The target is a polymerase nucleotidyl transferase domain-containing protein from Oceanospirillaceae.

Target sequence: MTEDRLMLTLIEHNRSRIIDACQQFQVQRLSLFGSAATDQFNEQASDIDLLVEFNAQLKPTEYSACYFGLLSHLEVLLDRDIDLLTRSSLKNPYLKASIESTQQVLFDAA

Starting nanobody, numbered sequentially along the chain: QVQLQESGGGLVQAGGSLRLSCAASGNISRLSAMGWYRQAPGKEREFVAAISGDGITLYADSVKGRFTISRDNAKNTVYLQMNSLKPEDTAVYYCASYRGGYWGQGTQVTVSS

Co-folded model of the target and the binder:
């Protein structure tokens, strides 16, 4: 049994609450990406790696409140440490392409 | 398996400045968002400031404009620059993961009038 399969089961169990959190914190898109997207993931206990894109119309202060609100909410909900990356923070185009090709979309407001 | 160590506390006059440091070691991938919290005697621990891995910041209203959180990812260190200090800023300051799952031991900041 792989760590990715255990993580997907946790996500599926909580799917409706994750969607509710995304709506609450103005998420445009939320994706799960696995260790195959980065070679840096080497933990015995799984962290949850998420890629987030927020509503583009958010002001900087609203953006910060939504980022930290989402992070805090999901860490409580899933009882796991979460590595929450923003799409705008992906500067390396090779890494960005790798994540985008391996990601599993959990929520898409569009 | 994450260890956090604060430093930089001390005694300072009102109006003065201090810079706190928080060095992180261990499996630091779990520290993408970090924060500073404080606890004055007889009071509950309160949020001061937070910073994400990519530099998104959040401040408590009581410190906005006076305190600045920053990070140096090459050193795995988070800083809190505290300017225009007031006696009411006197507290033990803790570095923590933003949700509060990992905490340092704290560093005392005392602001005298």
């Amino acid at each position: 049994m792989t760590e990715d399969r255990l993580m997907l089961t946790l996500i599926e169990h909580n799917r409706s609450r994750i969607i509710d959190a995304c709506q609450q914190f103005q998420v445009q898109r939320l994706s799960l990406f696995g260790s195959a997207a980065t070679d840096q993931f080497n933990e015995q206990a799984s962290d949850i790696d998420l890629l987030v894109e927020f509503n583009a119309q958010l002001k900087p202060t609203e953006y910060s409140a939504c980022y930290f609100g989402l992070l805090s909410h999901l860490e409580v909900l899933l009882d796991r440490d979460i590595d929450l990356l923003t799409r705008s923070s992906l500067k390396n185009p090779y890494l960005k392409a790798s994540i985008e090709s391996t990601q599993q979309v959990l929520f898409d407001a569009a | 398996q994450v260890q956090l160590q604060e430093s930089g506390g001390g005694l300072v006059q009102a109006g003065g400045s201090l810079r706190l440091s928080c060095a992180a070691s261990g499996n630091i991938s779990r520290l993408s968002a970090m924060g500073w919290y404080r606890q004055a005697p007889g009071k509950e621990r309160e949020f001061v400031a937070a910073i994400s891995g990519d530099g998104i910041t959040l401040y408590a209203d009581s410190v906005k404009g006076r305190f600045t959180i920053s990070r140096d990812n090459a050193k795995n260190t988070v800083y809190l620059q505290m300017n225009s200090l007031k006696p009411e800023d006197t507290a033990v300051y803790y570095c923590a993961s933003y949700r509060g799952g990992y905490w340092g031991q704290g560093t005392q900041v005392t602001v005298s009038s």

Every structure and binding outcome here comes from prediction, and none has been measured.

Q: What does R30Y/Y98S do to the starting nanobody? Its Arg30, in CDR1, has no lasting contact with the target, while its Tyr98, in CDR3, rests against target Phe68 and Leu71.

A: Predicted binding is about the same, so the starting design remains the running best. Tyr30 and Ser98 only graze the target, but the nanobody shifts, letting its Ser32 hydrogen-bond to target Asp83 and its Ala33 meet target Tyr67. These gains may offset the lost aromatic packing.

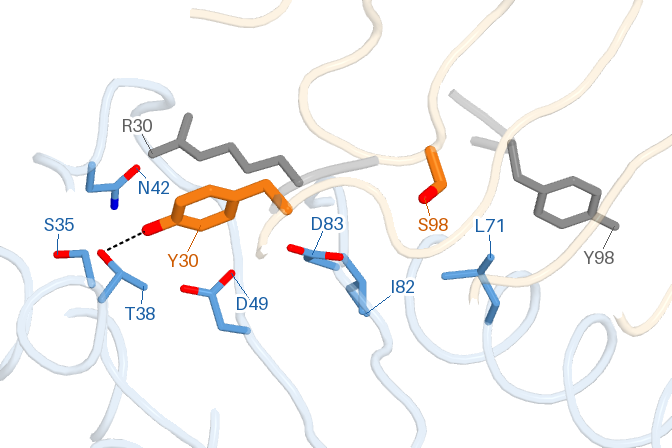
R30Y/Y98S near target Asp49, Leu71 and Asp83, with old side chains in gray, new ones in orange and target residues in blue. Here and below, any dashes link polar atoms that lie close in one sampled model; the text counts only contacts that most of the models share.

Q: How about N27Y/A50D/I51T? The binder's Asn27 makes no regular contact, while in CDR2 its Ala50 sits against target Phe68 and its Ile51 brushes that ring.

A: This step is computed to be unfavorable, and no reliable pose emerges. One plausible cause is Asp50, since burying a carboxylate against a hydrophobic ring strips away water without offering a polar partner.

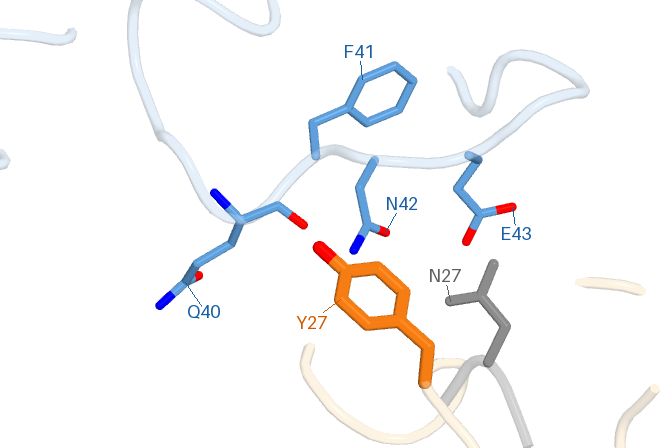
N27Y with target Gln40, Phe41, Asn42 and Glu43.

Q: Next is S29A/A33G/I51V. Binder Ser29 stays off the target, Ala33 lightly touches target Phe68 and Leu71, and Ile51 skims Phe68. What happens when all three shrink?

A: Predicted binding is weaker, with the nanobody's placement uncertain. Such light contacts explain little, though Gly33 and Val51 might loosen the support beneath the binding loops.

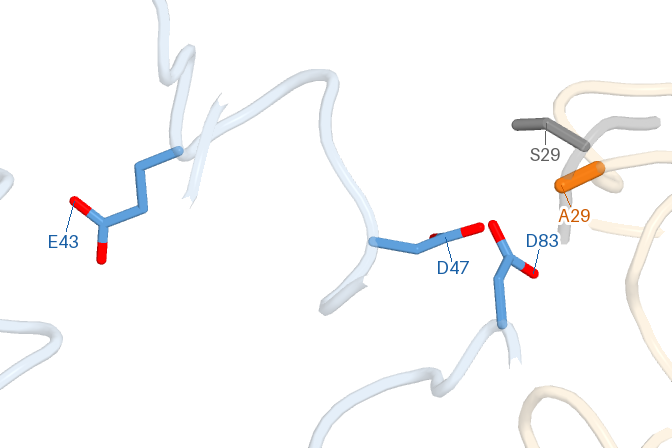
S29A with target Glu43, Asp47 and Asp83.

Q: In the binder's CDR2, Ser52 lies against target Tyr67, and Asp54 hydrogen-bonds to target Thr86 while touching Ser89. What comes of S52V/D54S?

A: The pair is computed to be unfavorable and yields no trustworthy complex. Branched valine may crowd the target's tyrosine, or the shorter serine may fall short of Thr86.

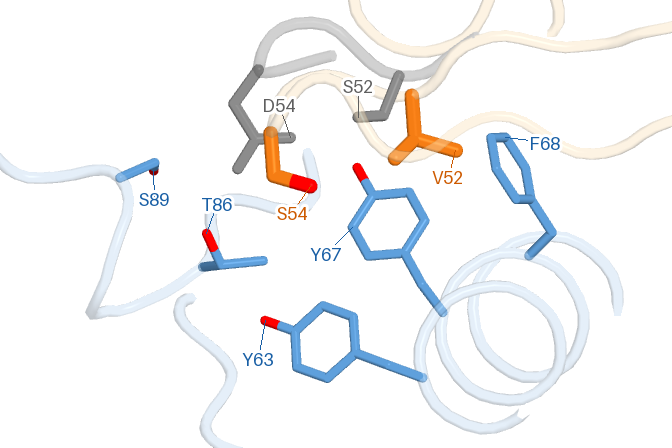
S52V/D54S with target Tyr67, Phe68, Thr86 and Ser89.

Q: What about A33G/D54N, which changes binder Ala33, at the edge of target Phe68 and Leu71, and Asp54, the partner of target Thr86?

A: Predicted binding comes out weaker, without a settled pose. Asparagine keeps aspartate's shape but accepts hydrogen bonds less strongly. Flexible Gly33, shared with an earlier unfavorable step, could equally be responsible.

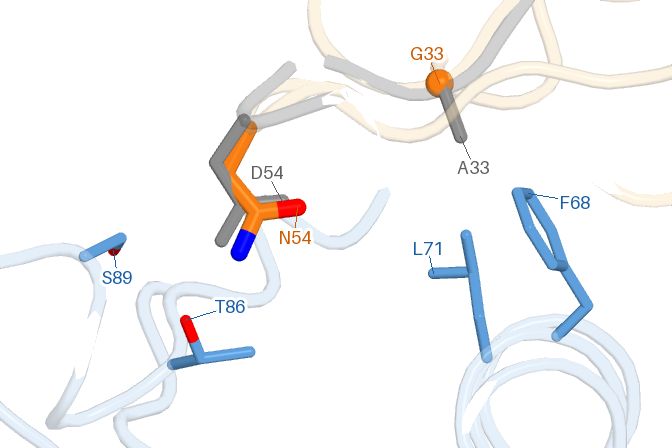
A33G/D54N with target Phe68, Leu71, Thr86 and Ser89.

Q: Binder Ala50 meets target Phe68, Ser52 meets Tyr67, and Ile56 nestles among Tyr63, Ser64, Tyr67 and Phe68. How does enlarging all three with A50F/S52L/I56F turn out?

A: It is computed to be unfavorable, and the binder finds no convincing position. Hydrophobic groups generally suit an aromatic surface, but these sites already touch the target helix and probably lack room for so much bulk.

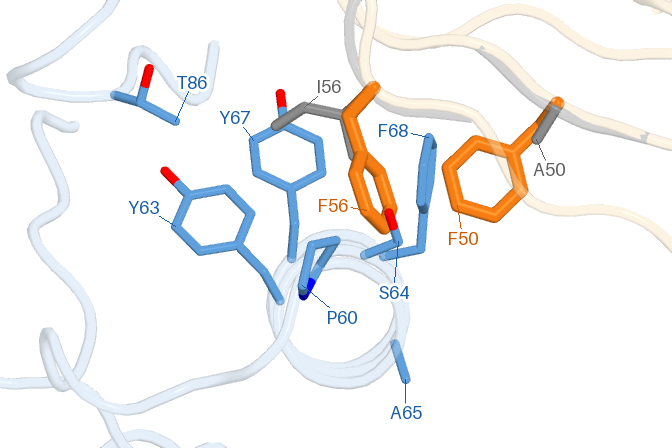
A50F and I56F with target Tyr63, Ser64, Tyr67 and Phe68.

Q: And R30K/D54N/I56F? The binder's Arg30 is free of the target, its Asp54 bonds to target Thr86, and its Ile56 lies on the helix from Tyr63 to Phe68.

A: Weaker binding is predicted, with no dependable pose. Asn54 and Phe56 have each appeared in an unfavorable step already, so either is a likelier cause than the mild swap at position 30.

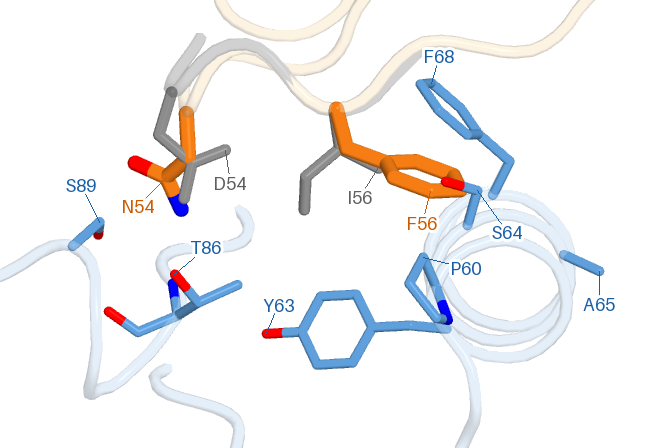
D54N and I56F with target Tyr63, Ser64, Phe68 and Thr86.

Q: Binder Gly53 makes no lasting contact, Ile56 lies on the target's aromatic helix, and Tyr98 leans on target Phe68 and Leu71. Where does G53K/I56V/Y98W lead?

A: Predicted binding is much stronger, and this becomes the running best. Lys53 forms a salt bridge with target Asp83, Val56 keeps isoleucine's contacts, and Trp98 retains the packing while adding a hydrogen bond to target Ser72.

Elsewhere, binder Ser32 and Asp54 hydrogen-bond to the backbone of target Ile82 and Thr86, respectively, and binder Arg99 pairs with target Asp79. The gain likely comes from matching an acidic stretch with positive charge while preserving the hydrophobic core, though no single swap can be credited.

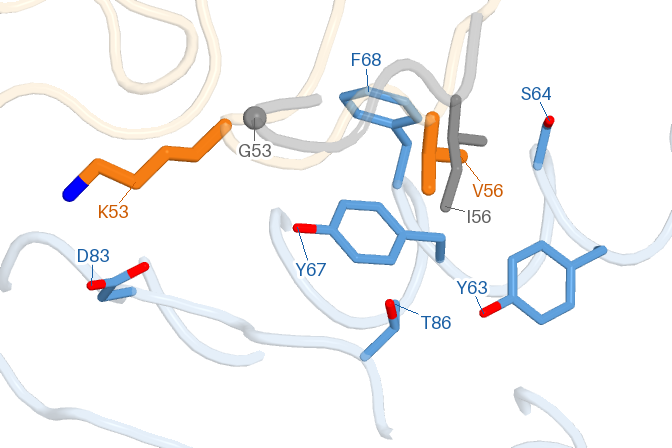
G53K and I56V with target Tyr63, Tyr67, Phe68 and Asp83.

Q: In this design, binder Asp54 hydrogen-bonds to target Thr86 and Ser89 and touches Leu85, Val56 sits on the aromatic helix, and Leu58 meets Phe68. What does D54H/V56F/L58W do?

A: Predicted binding is far weaker, and the pose becomes unreliable. Large rings at both 56 and 58 may overfill the space beside target Phe68. The effect of His54 cannot be separated from theirs.

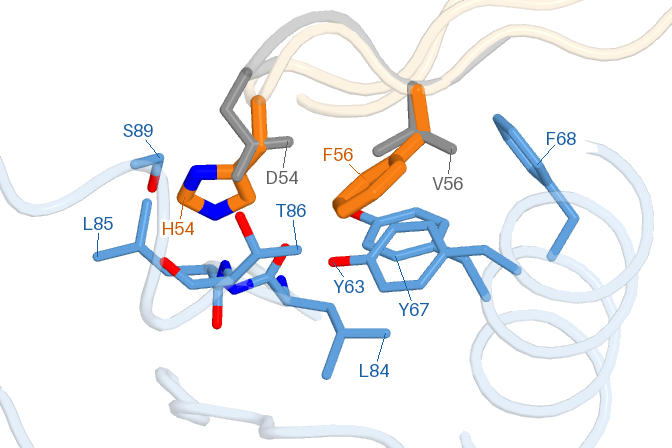
D54H and V56F with target Tyr63, Tyr67, Leu85 and Thr86.

Q: What if CDR1 takes S29D/S32D? Binder Ser29 grazes target Asp47, and Ser32 hydrogen-bonds to the backbone of target Ile82.

A: The step is computed to be strongly unfavorable, leaving no credible pose. Charge repulsion is a reasonable explanation, as this loop faces target Asp47, Glu75 and Asp83.

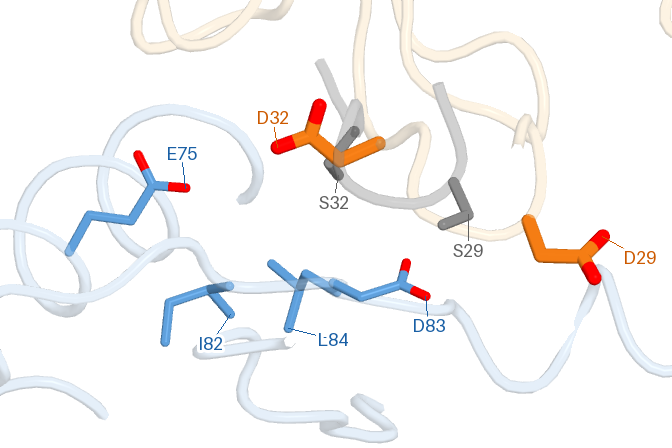
S29D/S32D with target Glu75, Ile82 and Asp83.

Q: Binder Lys53 pairs with target Asp83, and Leu58 rests on target Phe68. How does K53G/L58F fare?

A: Much weaker binding is predicted, with no clear placement. Glycine cannot form the salt bridge, which is probably costly, and a rigid ring at 58 may fit poorly as well.

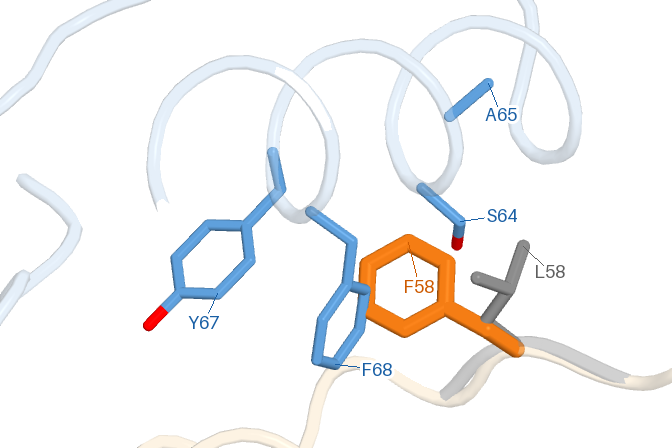
L58F with target Ser64, Ala65, Tyr67 and Phe68.

Q: Now consider S52A/D54H/L58K. Binder Ser52 touches target Tyr67, Asp54 engages Leu85, Thr86 and Ser89, and Leu58 contacts Phe68. What is the result?

A: It is computed to be favorable and becomes the running best. Ala52 reaches both target Tyr67 and Phe68, His54 hydrogen-bonds to Asp83 and lies against Leu85, and Lys58 keeps the Phe68 contact. Binder Lys53 also nestles against Asp83, while Ser32 trades its backbone bond for a hydrogen bond to target Glu75 and contact with Leu71.

Alanine plausibly suits the aromatic rings, and histidine replaces a negative charge near Asp83 with a hydrogen-bond donor. This also suggests that the bulky rings, rather than His54, drove the loss with D54H/V56F/L58W.

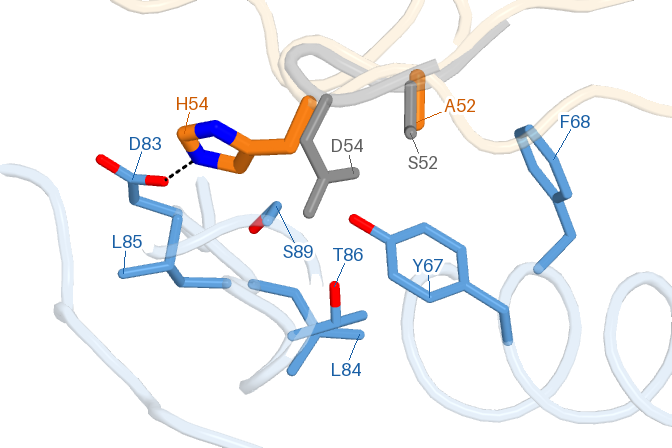
S52A and D54H with target Tyr67, Phe68, Asp83 and Leu85.

Q: What follows from R30A/K53L/T57A? Binder Arg30 now skims target Ala45, Asp47 and Asp81, Lys53 holds Asp83, and Thr57 makes a backbone hydrogen bond with Ser64.

A: Predicted binding is far weaker, and the complex is poorly defined. Alanine could still make a backbone bond, so suspicion falls more on Leu53, which offers a greasy side chain to a charged partner.

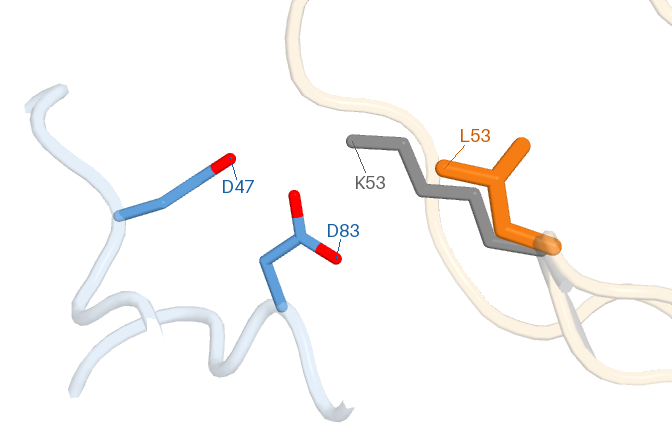
K53L with target Asp47 and Asp83.

Q: Binder Ser29 has no regular partner, Arg30 brushes the target's acidic edge, and Ile51 just reaches target Phe68. How does S29D/R30G/I51F compare?

A: It is computed to be very unfavorable, with no reliable pose. Little direct contact is at stake, so the cause may be a more negative CDR1 facing an acidic surface, or Phe51 distorting the base of CDR2.

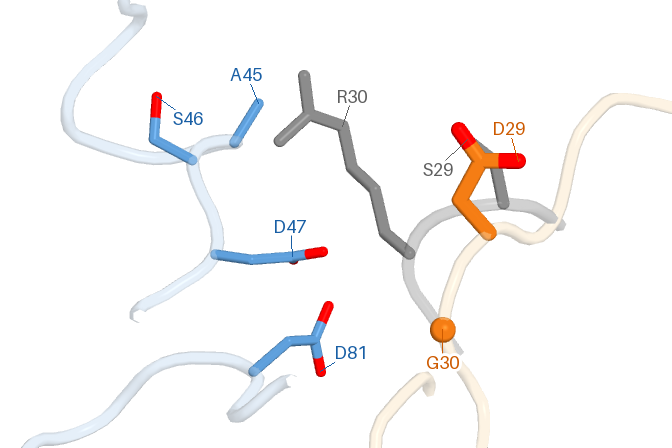
S29D and R30G with target Ala45, Asp47 and Asp81.

Q: What about R30G/S32K/K58R? Binder Arg30 lightly meets target Ala45, Asp47 and Asp81, Ser32 touches Leu71 and bonds to Glu75, and Lys58 lies on Phe68.

A: Predicted binding is much weaker. Lys32 gains a salt bridge to target Asp47 and touches Asp83, Arg58 contacts Ala65 and Phe68, and Gly30 grazes Asp81. However, position 32 gives up Leu71 and Glu75, and serine's close fit there may be worth more than the new charge pair. Losing Arg30 could also contribute.

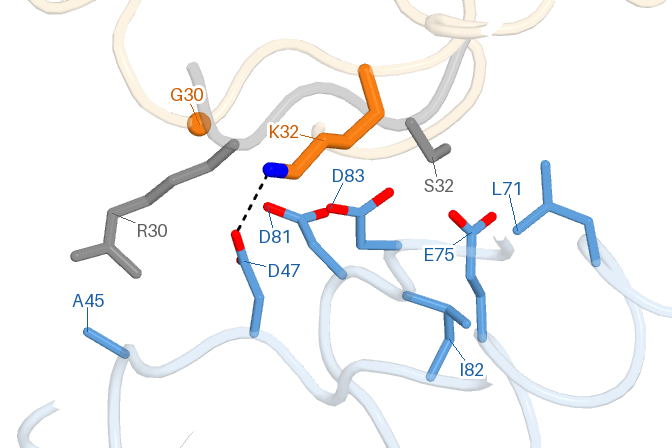
R30G and S32K with target Asp47, Leu71, Glu75 and Asp83.

Q: Neither Ser29 nor Met34 of the binder keeps in contact with the target. What does S29N/M34L do?

A: Predicted binding is stronger, making this the running best. The new side chains also stay off the target, and the only added contact is binder His54 packing against target Asp83. The contacts hardly explain the gain, although leucine, at a position that usually points into the nanobody's core, might steady CDR1.

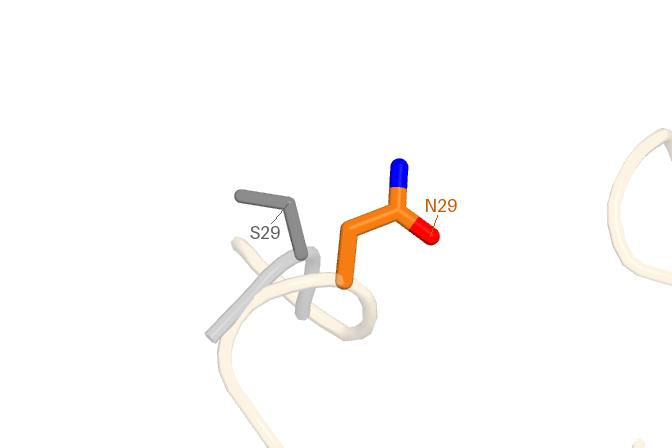
S29N, with no target residue close enough to be drawn.

Q: A52S/K53G/H54D restores the starting residues at three CDR2 positions. Binder Ala52 touches target Tyr67 and Phe68, Lys53 pairs with Asp83, and His54 engages Asp83 and Leu85. What happens?

A: The reversal is computed to be strongly unfavorable. The pose shifts, with Ser52 keeping only target Tyr67, Gly53 losing contact and Asp54 returning to Thr86 and Ser89. Binder Val56 picks up target Ser64, but Ser32 lets go of Leu71 and Glu75. Together, the three replaced residues appear to anchor CDR2 at Asp83 and help position CDR1.

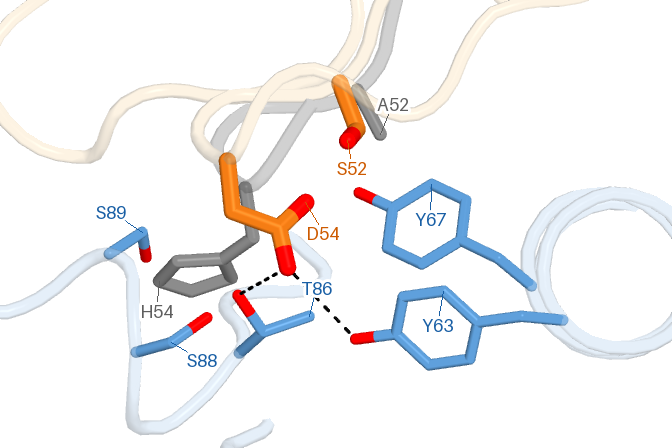
A52S and H54D with target Tyr63, Tyr67, Thr86 and Ser89.

Q: Binder Arg30 grazes target Asp81, Ser32 holds Leu71 and Glu75, and Ile51 brushes Phe68. How does R30N/S32F/I51F turn out?

A: Far weaker binding is predicted, and no dependable pose remains. Phe32 cannot supply serine's side-chain hydrogen bond and may be too large, while Phe51 could disturb CDR2.

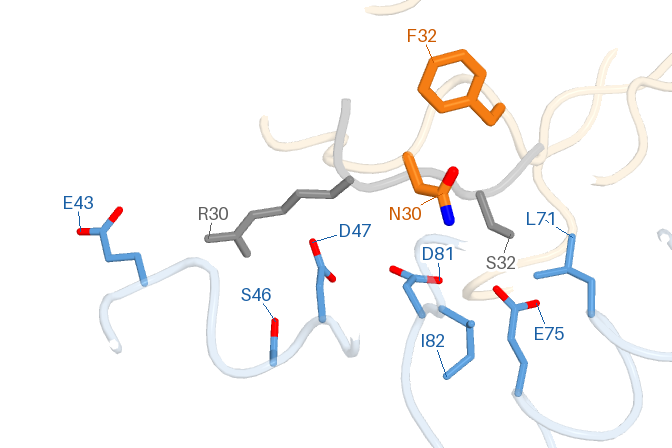
R30N and S32F with target Asp47, Leu71, Glu75 and Asp81.

The overall best design carries S29N/M34L/S52A/G53K/D54H/I56V/L58K/Y98W. Its modelled interface is confident, and its predicted binding is much stronger than the starting nanobody's.

Final sequence: QVQLQESGGGLVQAGGSLRLSCAASGNINRLSALGWYRQAPGKEREFVAAIAKHGVTKYADSVKGRFTISRDNAKNTVYLQMNSLKPEDTAVYYCASWRGGYWGQGTQVTVSS

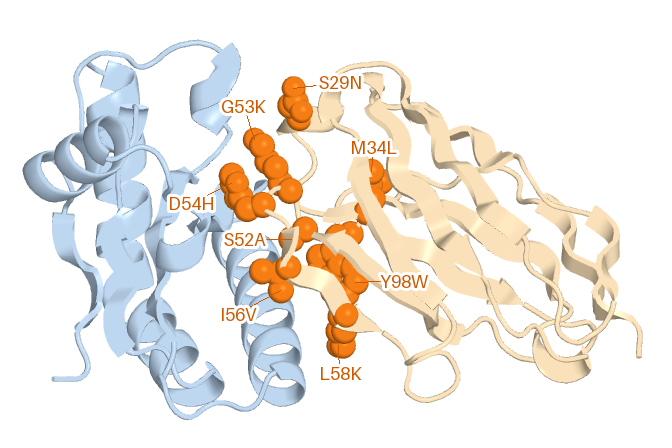
The final complex, with the target in pale blue, the binder in pale orange and the side chains that differ from the start as orange spheres.

The predictions favor a binder that covers both the target's aromatic helix and the acidic stretch beside it. Against target Tyr63, Tyr67 and Phe68, they favor compact nonpolar side chains: Ala50, Ala52 and Val56. Binder Lys58 lies along target Ser64 and Phe68, and the backbone of Thr57 bonds to Ser64. A large ring fits at position 98, where tryptophan covers target Phe68 and Leu71 and bonds to Ser72.

The acidic stretch calls for well-placed positive charges and hydrogen-bond donors. Binder Lys53 and His54 converge on target Asp83, Arg99 pairs with Asp79 and Asp81, and small, polar Ser32 reaches Glu75.

Although these swaps were tried only in combination, the predictions argue against aromatic bulk at binder positions 50, 51, 56 and 58, added acids in CDR1 or at 50, glycine at 33, larger side chains at 32, and giving up the lysine at 53.